# Mutations in an antibody Fv against a YCII-related domain-containing protein

Target, a bacterial YCII-related domain-containing protein: MFFVTLKYSEQRDKAGQFMDGHKEWLKRGFDDGVFLMAGSLQPDLGGGIMAHNTALAELQKRMNEDPFVANNVVAADILEIAPAKMDARLAFLSEDGA

Starting Fv, numbered sequentially along each chain: VH: DVQLQESGPSLVKPSQTLSLTCSVTGDSIRSGSWSWIRKFPGNRLEYMGYVNIKGNAYYNPSLKSRISITRDTSKNQYYLDLNSVTTEDTATYYCANSSLQYWGQGTLVTVSA VL: DIVLTQSPATLSVTPGNSVSLSCRASQSISRGVHWYQQKSHESPRLLIKAASYLMSGIPSRFSGSGSGTDFTLSINSVETEDFGMYFCQQAYEEPETFGGGTKLEIK

Co-folded model of the target and the binder:
Amino acid sequence: MFFVTLKYSEQRDKAGQFMDGHKEWLKRGFDDGVFLMAGSLQPDLGGGIMAHNTALAELQKRMNEDPFVANNVVAADILEIAPAKMDARLAFLSEDGA
Amino acid sequence: DVQLQESGPSLVKPSQTLSLTCSVTGDSIRSGSWSWIRKFPGNRLEYMGYVNIKGNAYYNPSLKSRISITRDTSKNQYYLDLNSVTTEDTATYYCANSSLQYWGQGTLVTVSA
Amino acid sequence: DIVLTQSPATLSVTPGNSVSLSCRASQSISRGVHWYQQKSHESPRLLIKAASYLMSGIPSRFSGSGSGTDFTLSINSVETEDFGMYFCQQAYEEPETFGGGTKLEIK
Repeated sequence: MFFVTLKYSEQRDKAGQFMDGHKEWLKRGFDDGVFLMAGSLQPDLGGGIMAHNTALAELQKRMNEDPFVANNVVAADILEIAPAKMDARLAFLSEDGA
Repeated sequence: DVQLQESGPSLVKPSQTLSLTCSVTGDSIRSGSWSWIRKFPGNRLEYMGYVNIKGNAYYNPSLKSRISITRDTSKNQYYLDLNSVTTEDTATYYCANSSLQYWGQGTLVTVSA
Repeated sequence: DIVLTQSPATLSVTPGNSVSLSCRASQSISRGVHWYQQKSHESPRLLIKAASYLMSGIPSRFSGSGSGTDFTLSINSVETEDFGMYFCQQAYEEPETFGGGTKLEIK
């Protein structure tokens, strides 16, 4: 599984210009079964995404399709986590079709 | 639904440039990354490269000196140019999106004198 | 480049029987393998992504498993429409690479 940080970058002030494209991109990630959760990095540091059902180089290509990433509104960093232990409520992350 | 279709010549002479077009419908190519893949006789698949949403291309190192992938967002098309072809470039060429979920039908290109 | 080795090269099966197809990576790719079916005169069809995620519209008799270097595509109760080529593909590290394929044919 992956955790992605979308920290604010040089063109943060242009977020409004690219917001509709960003929301559309985010919806595609959920529709494709790749994004599990998206939210705000506190305190006001940008966004965060949990991703699954993808591969590292493929995920990097997906992140580069975000208009916020492409236009330096945010910078994406991908952290890969190989689960060793998890709460039973998250067991689907280690099983088929999760 | 996204649909992709390859077009271009089916026969190319050695030393010439192989040029193919992929026409995309059902989505804007501006919002995604778009790939070229080929299948050789004998069922070997090779990922050739892709063009991203900024128009930047990334190539398989095995092809880097000979390959160019470009796009025209106004026509919703992207392109493959493969220079200095030999008979070893005879293959079925496919266009596909970045996740290789949507594929064109493929076009056989034969390189022969 | 990450090499994917598929085995067997050819698998003959009577419809109704179950089969497993192997894909082995030359280095760990976590769960970064995809499985495709290609029938004669057709484009590849994505069946399973990220080792085990079954794509929408793919019959539930298909399943995938594995992580690291060893991956398996399983077909429970093979149907006549399932015969054709099967490829694994890695998208963990560039350049993306494919396995050599397994031909599934009628016994």

All structures and changes in binding were computed, not measured.

## Light-chain loops facing target N53, A57 and E80

In the first trial, light Y53R sharply lowered the predicted affinity, and the starting Fv remained the parent sequence. The tyrosine, in CDR-L2, had rested against target N53. A flexible, charged side chain may have been a poor substitute for that flat ring, but the variant could not be placed reliably on the target, so its contacts were unknown.

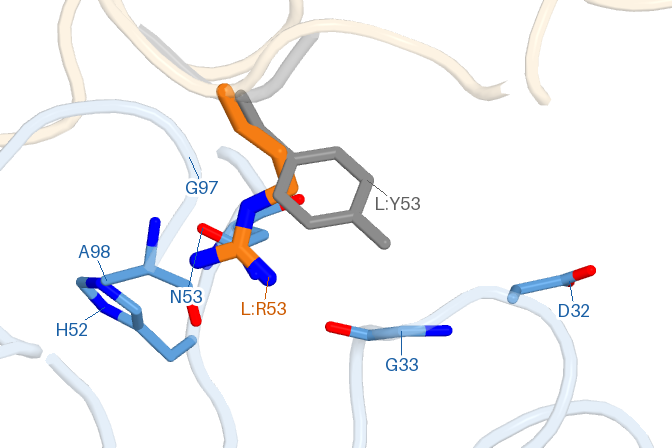
Light Y53R overlaid on the parent pose near target D32, H52 and N53, with the old side chain in gray, the new one in orange and target residues in blue. In every panel, a dashed line is a polar contact in that particular model; the text goes by what most predictions agree on, which may be fewer bonds.

Judged against the parent sequence, light S30R conferred improved predicted binding and was carried forward. This CDR-L1 serine had formed a hydrogen bond with target E80. Arginine lay against the same glutamate and formed a salt bridge with it, suggesting that both its length and its positive charge suited the site.

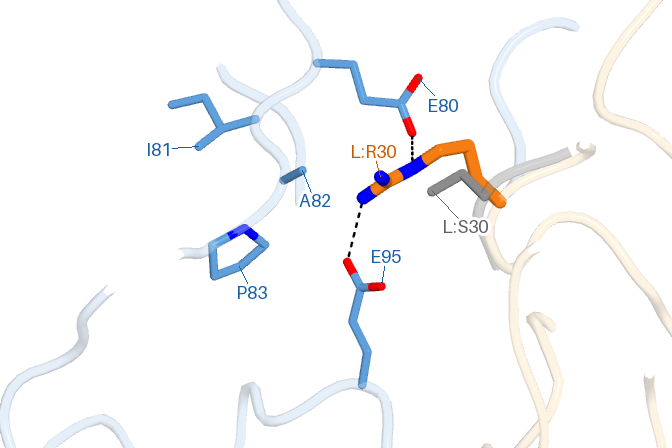
Light S30R with target E80, A82 and E95.

The light A91D variant was predicted to associate far less readily than the parent sequence and was discarded. The backbone of this CDR-L3 alanine had hydrogen-bonded to the backbone of target A57 and E58. No dependable complex was obtained with aspartate, possibly because so close an approach left little room for a carboxylate beside the acidic target E58.

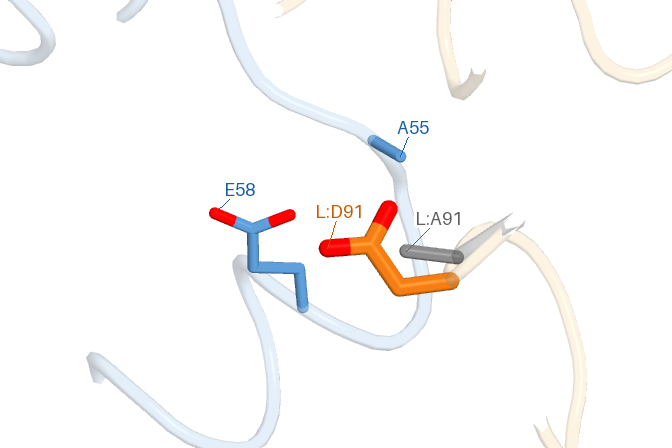
Light A91D overlaid on the parent pose beside target A55 and E58.

## Loops along the target helix bearing K61 and E65

With heavy G32H and S33I together, the Fv was predicted to bind more tightly, and both CDR-H1 mutations entered the parent sequence. The glycine had only grazed target E65, whereas histidine lay against target R28. Isoleucine gave up the serine's side-chain hydrogen bond to target E65 but kept the backbone bond, and extended the packing from that residue to target K61 and N64. Broader coverage of the helix may have outweighed the lost bond, although neither mutation was tested alone.

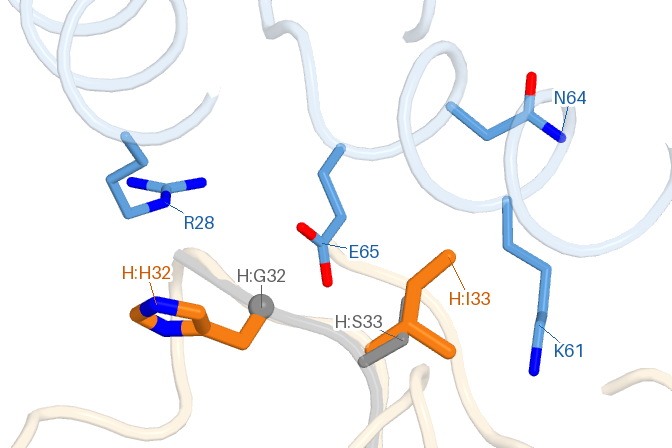
Heavy G32H and S33I with target R28, K61, N64 and E65.

A variant combining heavy S98F and light A91L was expected to bind much less avidly than the parent sequence and was not retained. The serine, in CDR-H3, had hydrogen-bonded to target K61 through its backbone and to target E65 through its side chain, while the alanine had made the backbone bonds to target A57 and E58. The variant's position on the target was uncertain. Crowding at light 91 was plausible, but the two effects could not be separated.

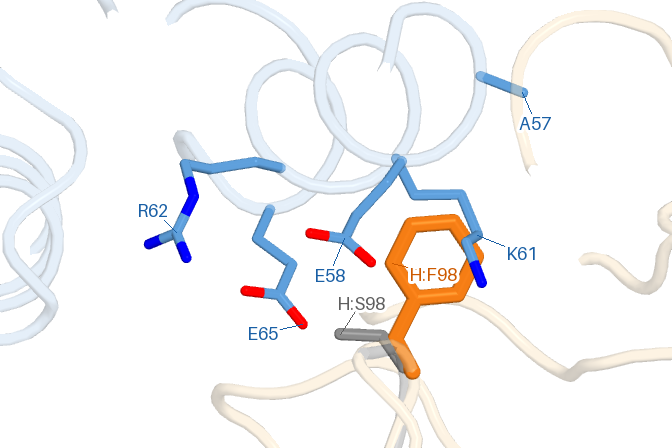
Heavy S98F overlaid on the parent pose near target E58, K61, R62 and E65.

## CDR-L1, CDR-L2 and the neighbouring target loops

With light Y53F, the predicted affinity stayed about where it was, and the parent sequence was kept. Phenylalanine preserved the packing against target N53 and also reached target G97. The hydroxyl therefore appeared dispensable, and the contrast with arginine pointed to the ring as the useful feature.

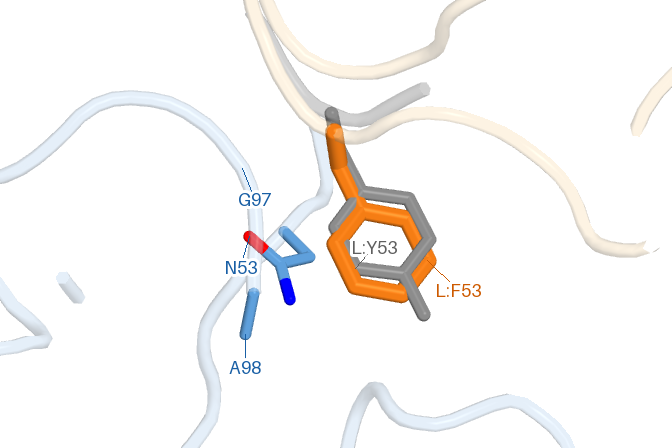
Light Y53F with target N53, G97 and A98.

Light R31K conferred no clear change in computed binding and was not adopted. The CDR-L1 arginine had leaned on target E95, while lysine formed a salt bridge with target D96. This acidic stretch seemed to accommodate either basic residue.

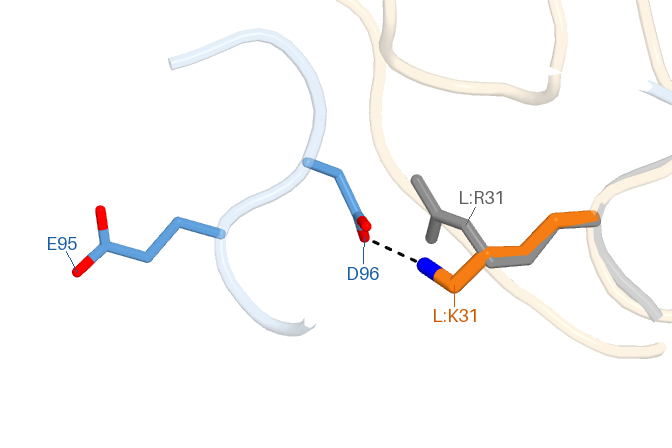
Light R31K with target E95 and D96.

Heavy S99G combined with light A50I, S52T and Y53F gave a variant predicted to associate much less readily, and the set was dropped. In CDR-H3, glycine lost the serine's marginal contact with target E58. In CDR-L2, isoleucine added target A55 to the alanine's contacts with target N53 and T54. Light T52 met target D96, where serine had brushed target E95, and light F53 touched both target N53 and D96.

Despite this added packing, light K49 lost its hydrogen bond to the backbone of target D32. The branched isoleucine may have displaced the loop, but no single mutation could be blamed.

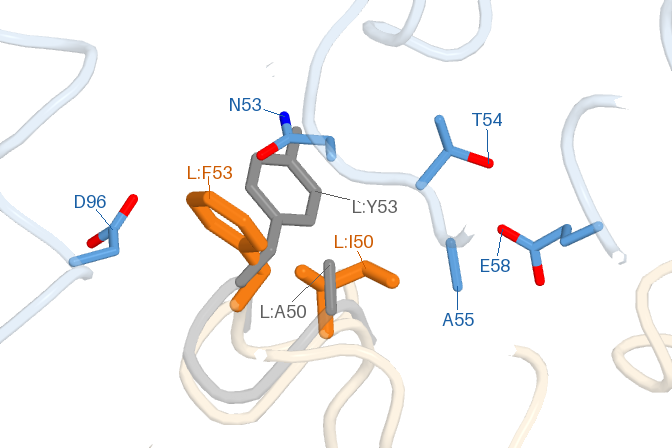
Light A50I and Y53F with target N53, T54, A55 and D96.

Light A50N alone made the modelled binding looser, so alanine was retained. Asparagine packed against the same target residues, N53 and T54. New hydrogen bonds also appeared elsewhere, from heavy K54 to the backbone of target A70 and from light Y92 to target E80. These contacts did not explain the decline.

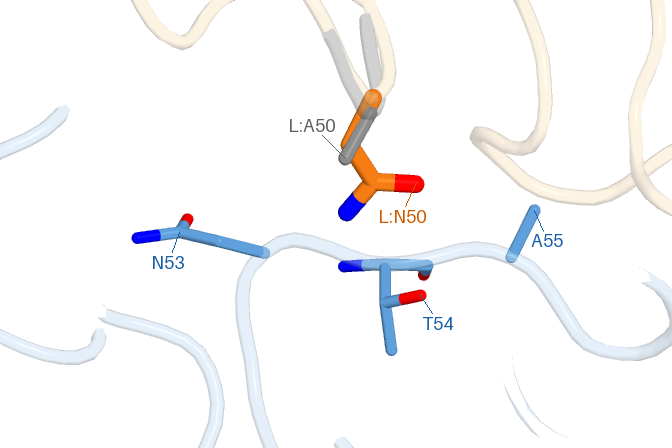
Light A50N with target N53, T54 and A55.

The variant carrying light G32A, V33L, Y53L and E96T was expected to bind far less avidly than the parent sequence and was rejected. In the parent's CDR-L1, light G32 had skimmed target A55 and light V33 had made no persistent contact. Light Y53 had packed against target N53, and light E96, in CDR-L3, had formed a salt bridge with target K61. Losing the ring or the charge pair could have contributed, but there was no reliable model of the new interface.

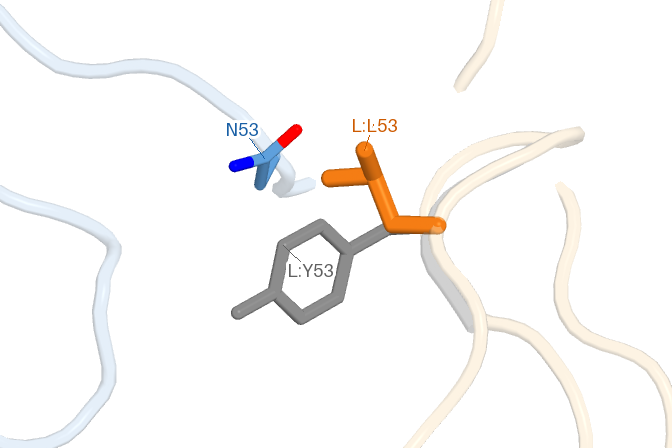
Light Y53L overlaid on the parent pose beside target N53.

With light R30L and K49R, the predicted affinity fell steeply, and neither mutation was kept. Leucine could not reproduce the salt bridge from light R30 to target E80. Arginine at light 49, in the framework, conserved the charge but may have disturbed the lysine's hydrogen bond to the backbone of target D32. Both explanations remained tentative because the variant had no well-defined placement.

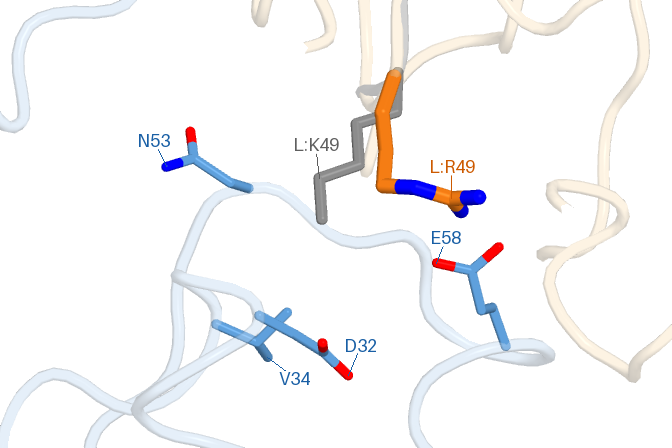
Light K49R overlaid on the parent pose near target D32, V34, N53 and E58.

## CDR-L3 and the heavy-chain loops

Relative to the parent sequence, heavy S98Y and S99T with light Y53F and Y92R conferred improved predicted binding, and all four were carried forward. Heavy Y98 exchanged the serine's hydrogen bonds for packing along target E58, K61, R62 and E65, whose long side chains offer nonpolar surface beneath their charged tips. Heavy T99 made fuller contact with target E58, and light F53 stayed against target N53. Light R92, in CDR-L3, kept the tyrosine's contact with target L56 and its backbone bond to target A57, and added a salt bridge to target E80.

Elsewhere, light R30 gained a salt bridge to target E95, while light K49 came close to the like-charged target R62. Helix packing and charge pairing were both plausible sources of the gain. Only light Y53F had been tested alone, with no evident effect.

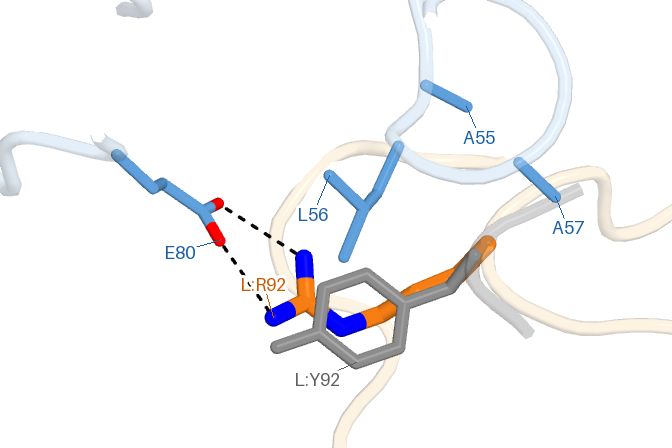
Light Y92R with target A55, L56, A57 and E80.

The heavy Y50F variant was predicted to associate about as readily as the new parent sequence and was not taken up. Either ring at this CDR-H2 position lay against target K61. That lysine lost its hydrogen bond with heavy Y47 and gained a salt bridge with light E94, changes that may have offset each other.

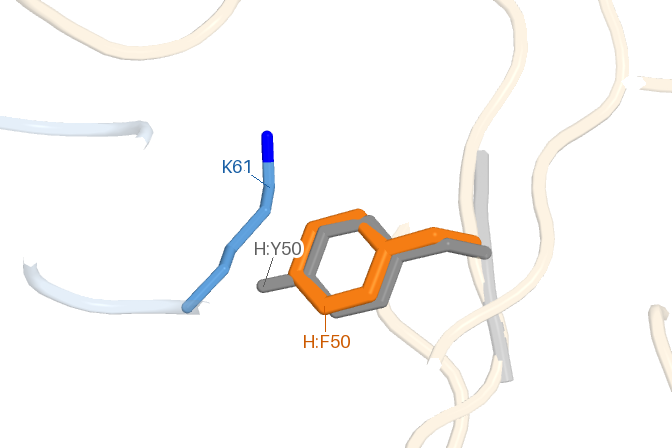
Heavy Y50F with target K61.

With heavy Y50A and light A50F, A91G and E93S, the Fv was predicted to bind far more loosely, and the parent sequence stood. Heavy Y50 had covered target K61, light A50 had met target N53 and T54, and light A91 had bonded to the target backbone. Light E93, in CDR-L3, had scarcely reached target A57. The variant yielded no trustworthy complex. Ring removal, added bulk in CDR-L2 or a more flexible CDR-L3 could each have been responsible.

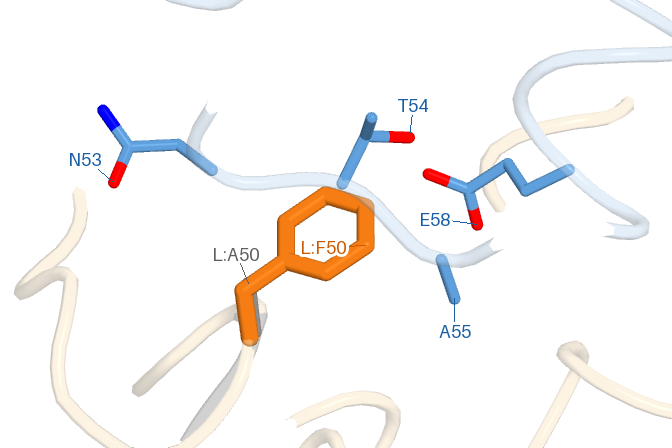
Light A50F overlaid on the parent pose near target N53, T54, A55 and E58.

The light E94Y variant was expected to bind about as well as the parent sequence, which was left unchanged. Glutamate and tyrosine at this CDR-L3 position both made only glancing contact with target A57 and K61, which probably explained the tolerance of such different chemistry.

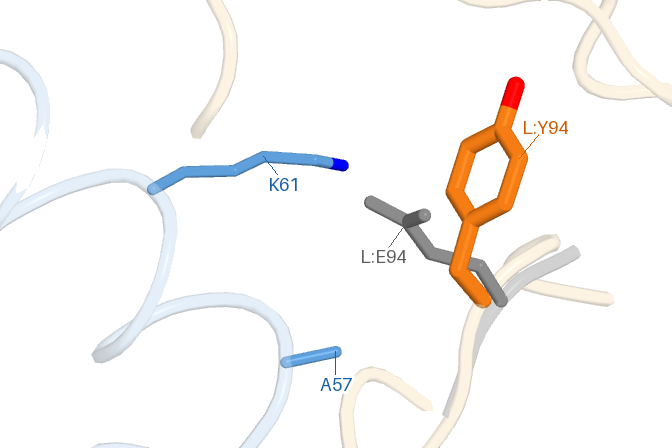
Light E94Y with target A57 and K61.

With heavy S31D, the computed affinity was essentially unchanged, and serine was retained. Both residues at this CDR-H1 position only brushed target R28 and E65, apparently too lightly for the added charge to matter.

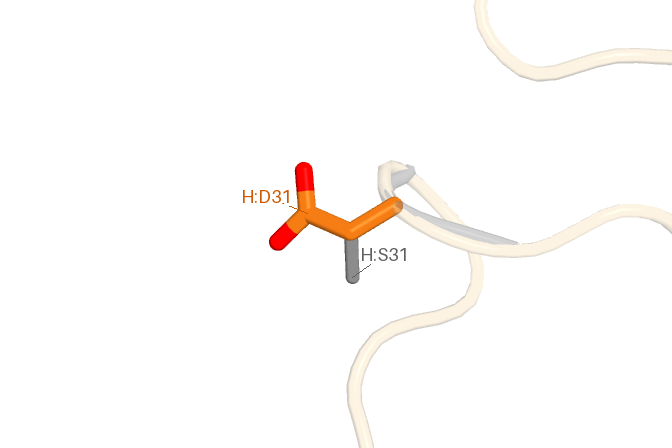
Heavy S31D, with no target residue near enough to be drawn.

## The interface as a whole

The best design carried heavy G32H, S33I, S98Y and S99T together with light S30R, Y53F and Y92R. It was predicted to bind far better than the starting Fv, and its interface was modelled with confidence.

Its sequence was: VH: DVQLQESGPSLVKPSQTLSLTCSVTGDSIRSHIWSWIRKFPGNRLEYMGYVNIKGNAYYNPSLKSRISITRDTSKNQYYLDLNSVTTEDTATYYCANYTLQYWGQGTLVTVSA VL: DIVLTQSPATLSVTPGNSVSLSCRASQSIRRGVHWYQQKSHESPRLLIKAASFLMSGIPSRFSGSGSGTDFTLSINSVETEDFGMYFCQQAREEPETFGGGTKLEIK

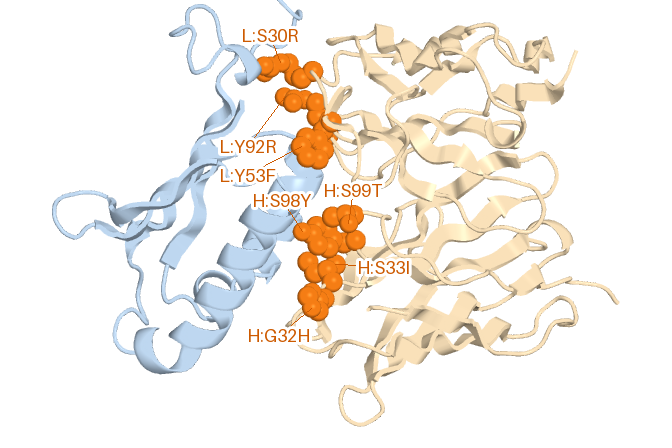
The whole final complex, with the target in pale blue, the Fv in pale orange and side chains that differ from the start as orange spheres.

The predictions favored broad packing along the target helix from E58 to E65, supplied by isoleucine at heavy 33, aromatic rings at heavy 50 and 98, and threonine at heavy 99. Heavy H32 flanked this patch at target R28, as did heavy I53 and K54 at target A70. The adopted heavy-chain mutations were supported only as parts of combinations. Polar partners persisted alongside the packing, with light E96 and heavy Y47 at target K61, light H34 at target E58, and light K49 at the backbone of target D32.

Near target E80 and E95, the predictions favored long basic side chains: most clearly arginine at light 30, with arginine at light 92 in combination and either arginine or lysine at light 31. They also favored an aromatic ring at light 53 and alanine at light 50 and 91, where the loops lay close to the target.

On single-mutation evidence, the residues to avoid were arginine at light 53, aspartate at light 91 and asparagine at light 50. Bulky residues at light 50 or 91, and removal of the charge at light 30 or 96, appeared only in combinations with much weaker predicted binding and were therefore suspect, though not individually implicated.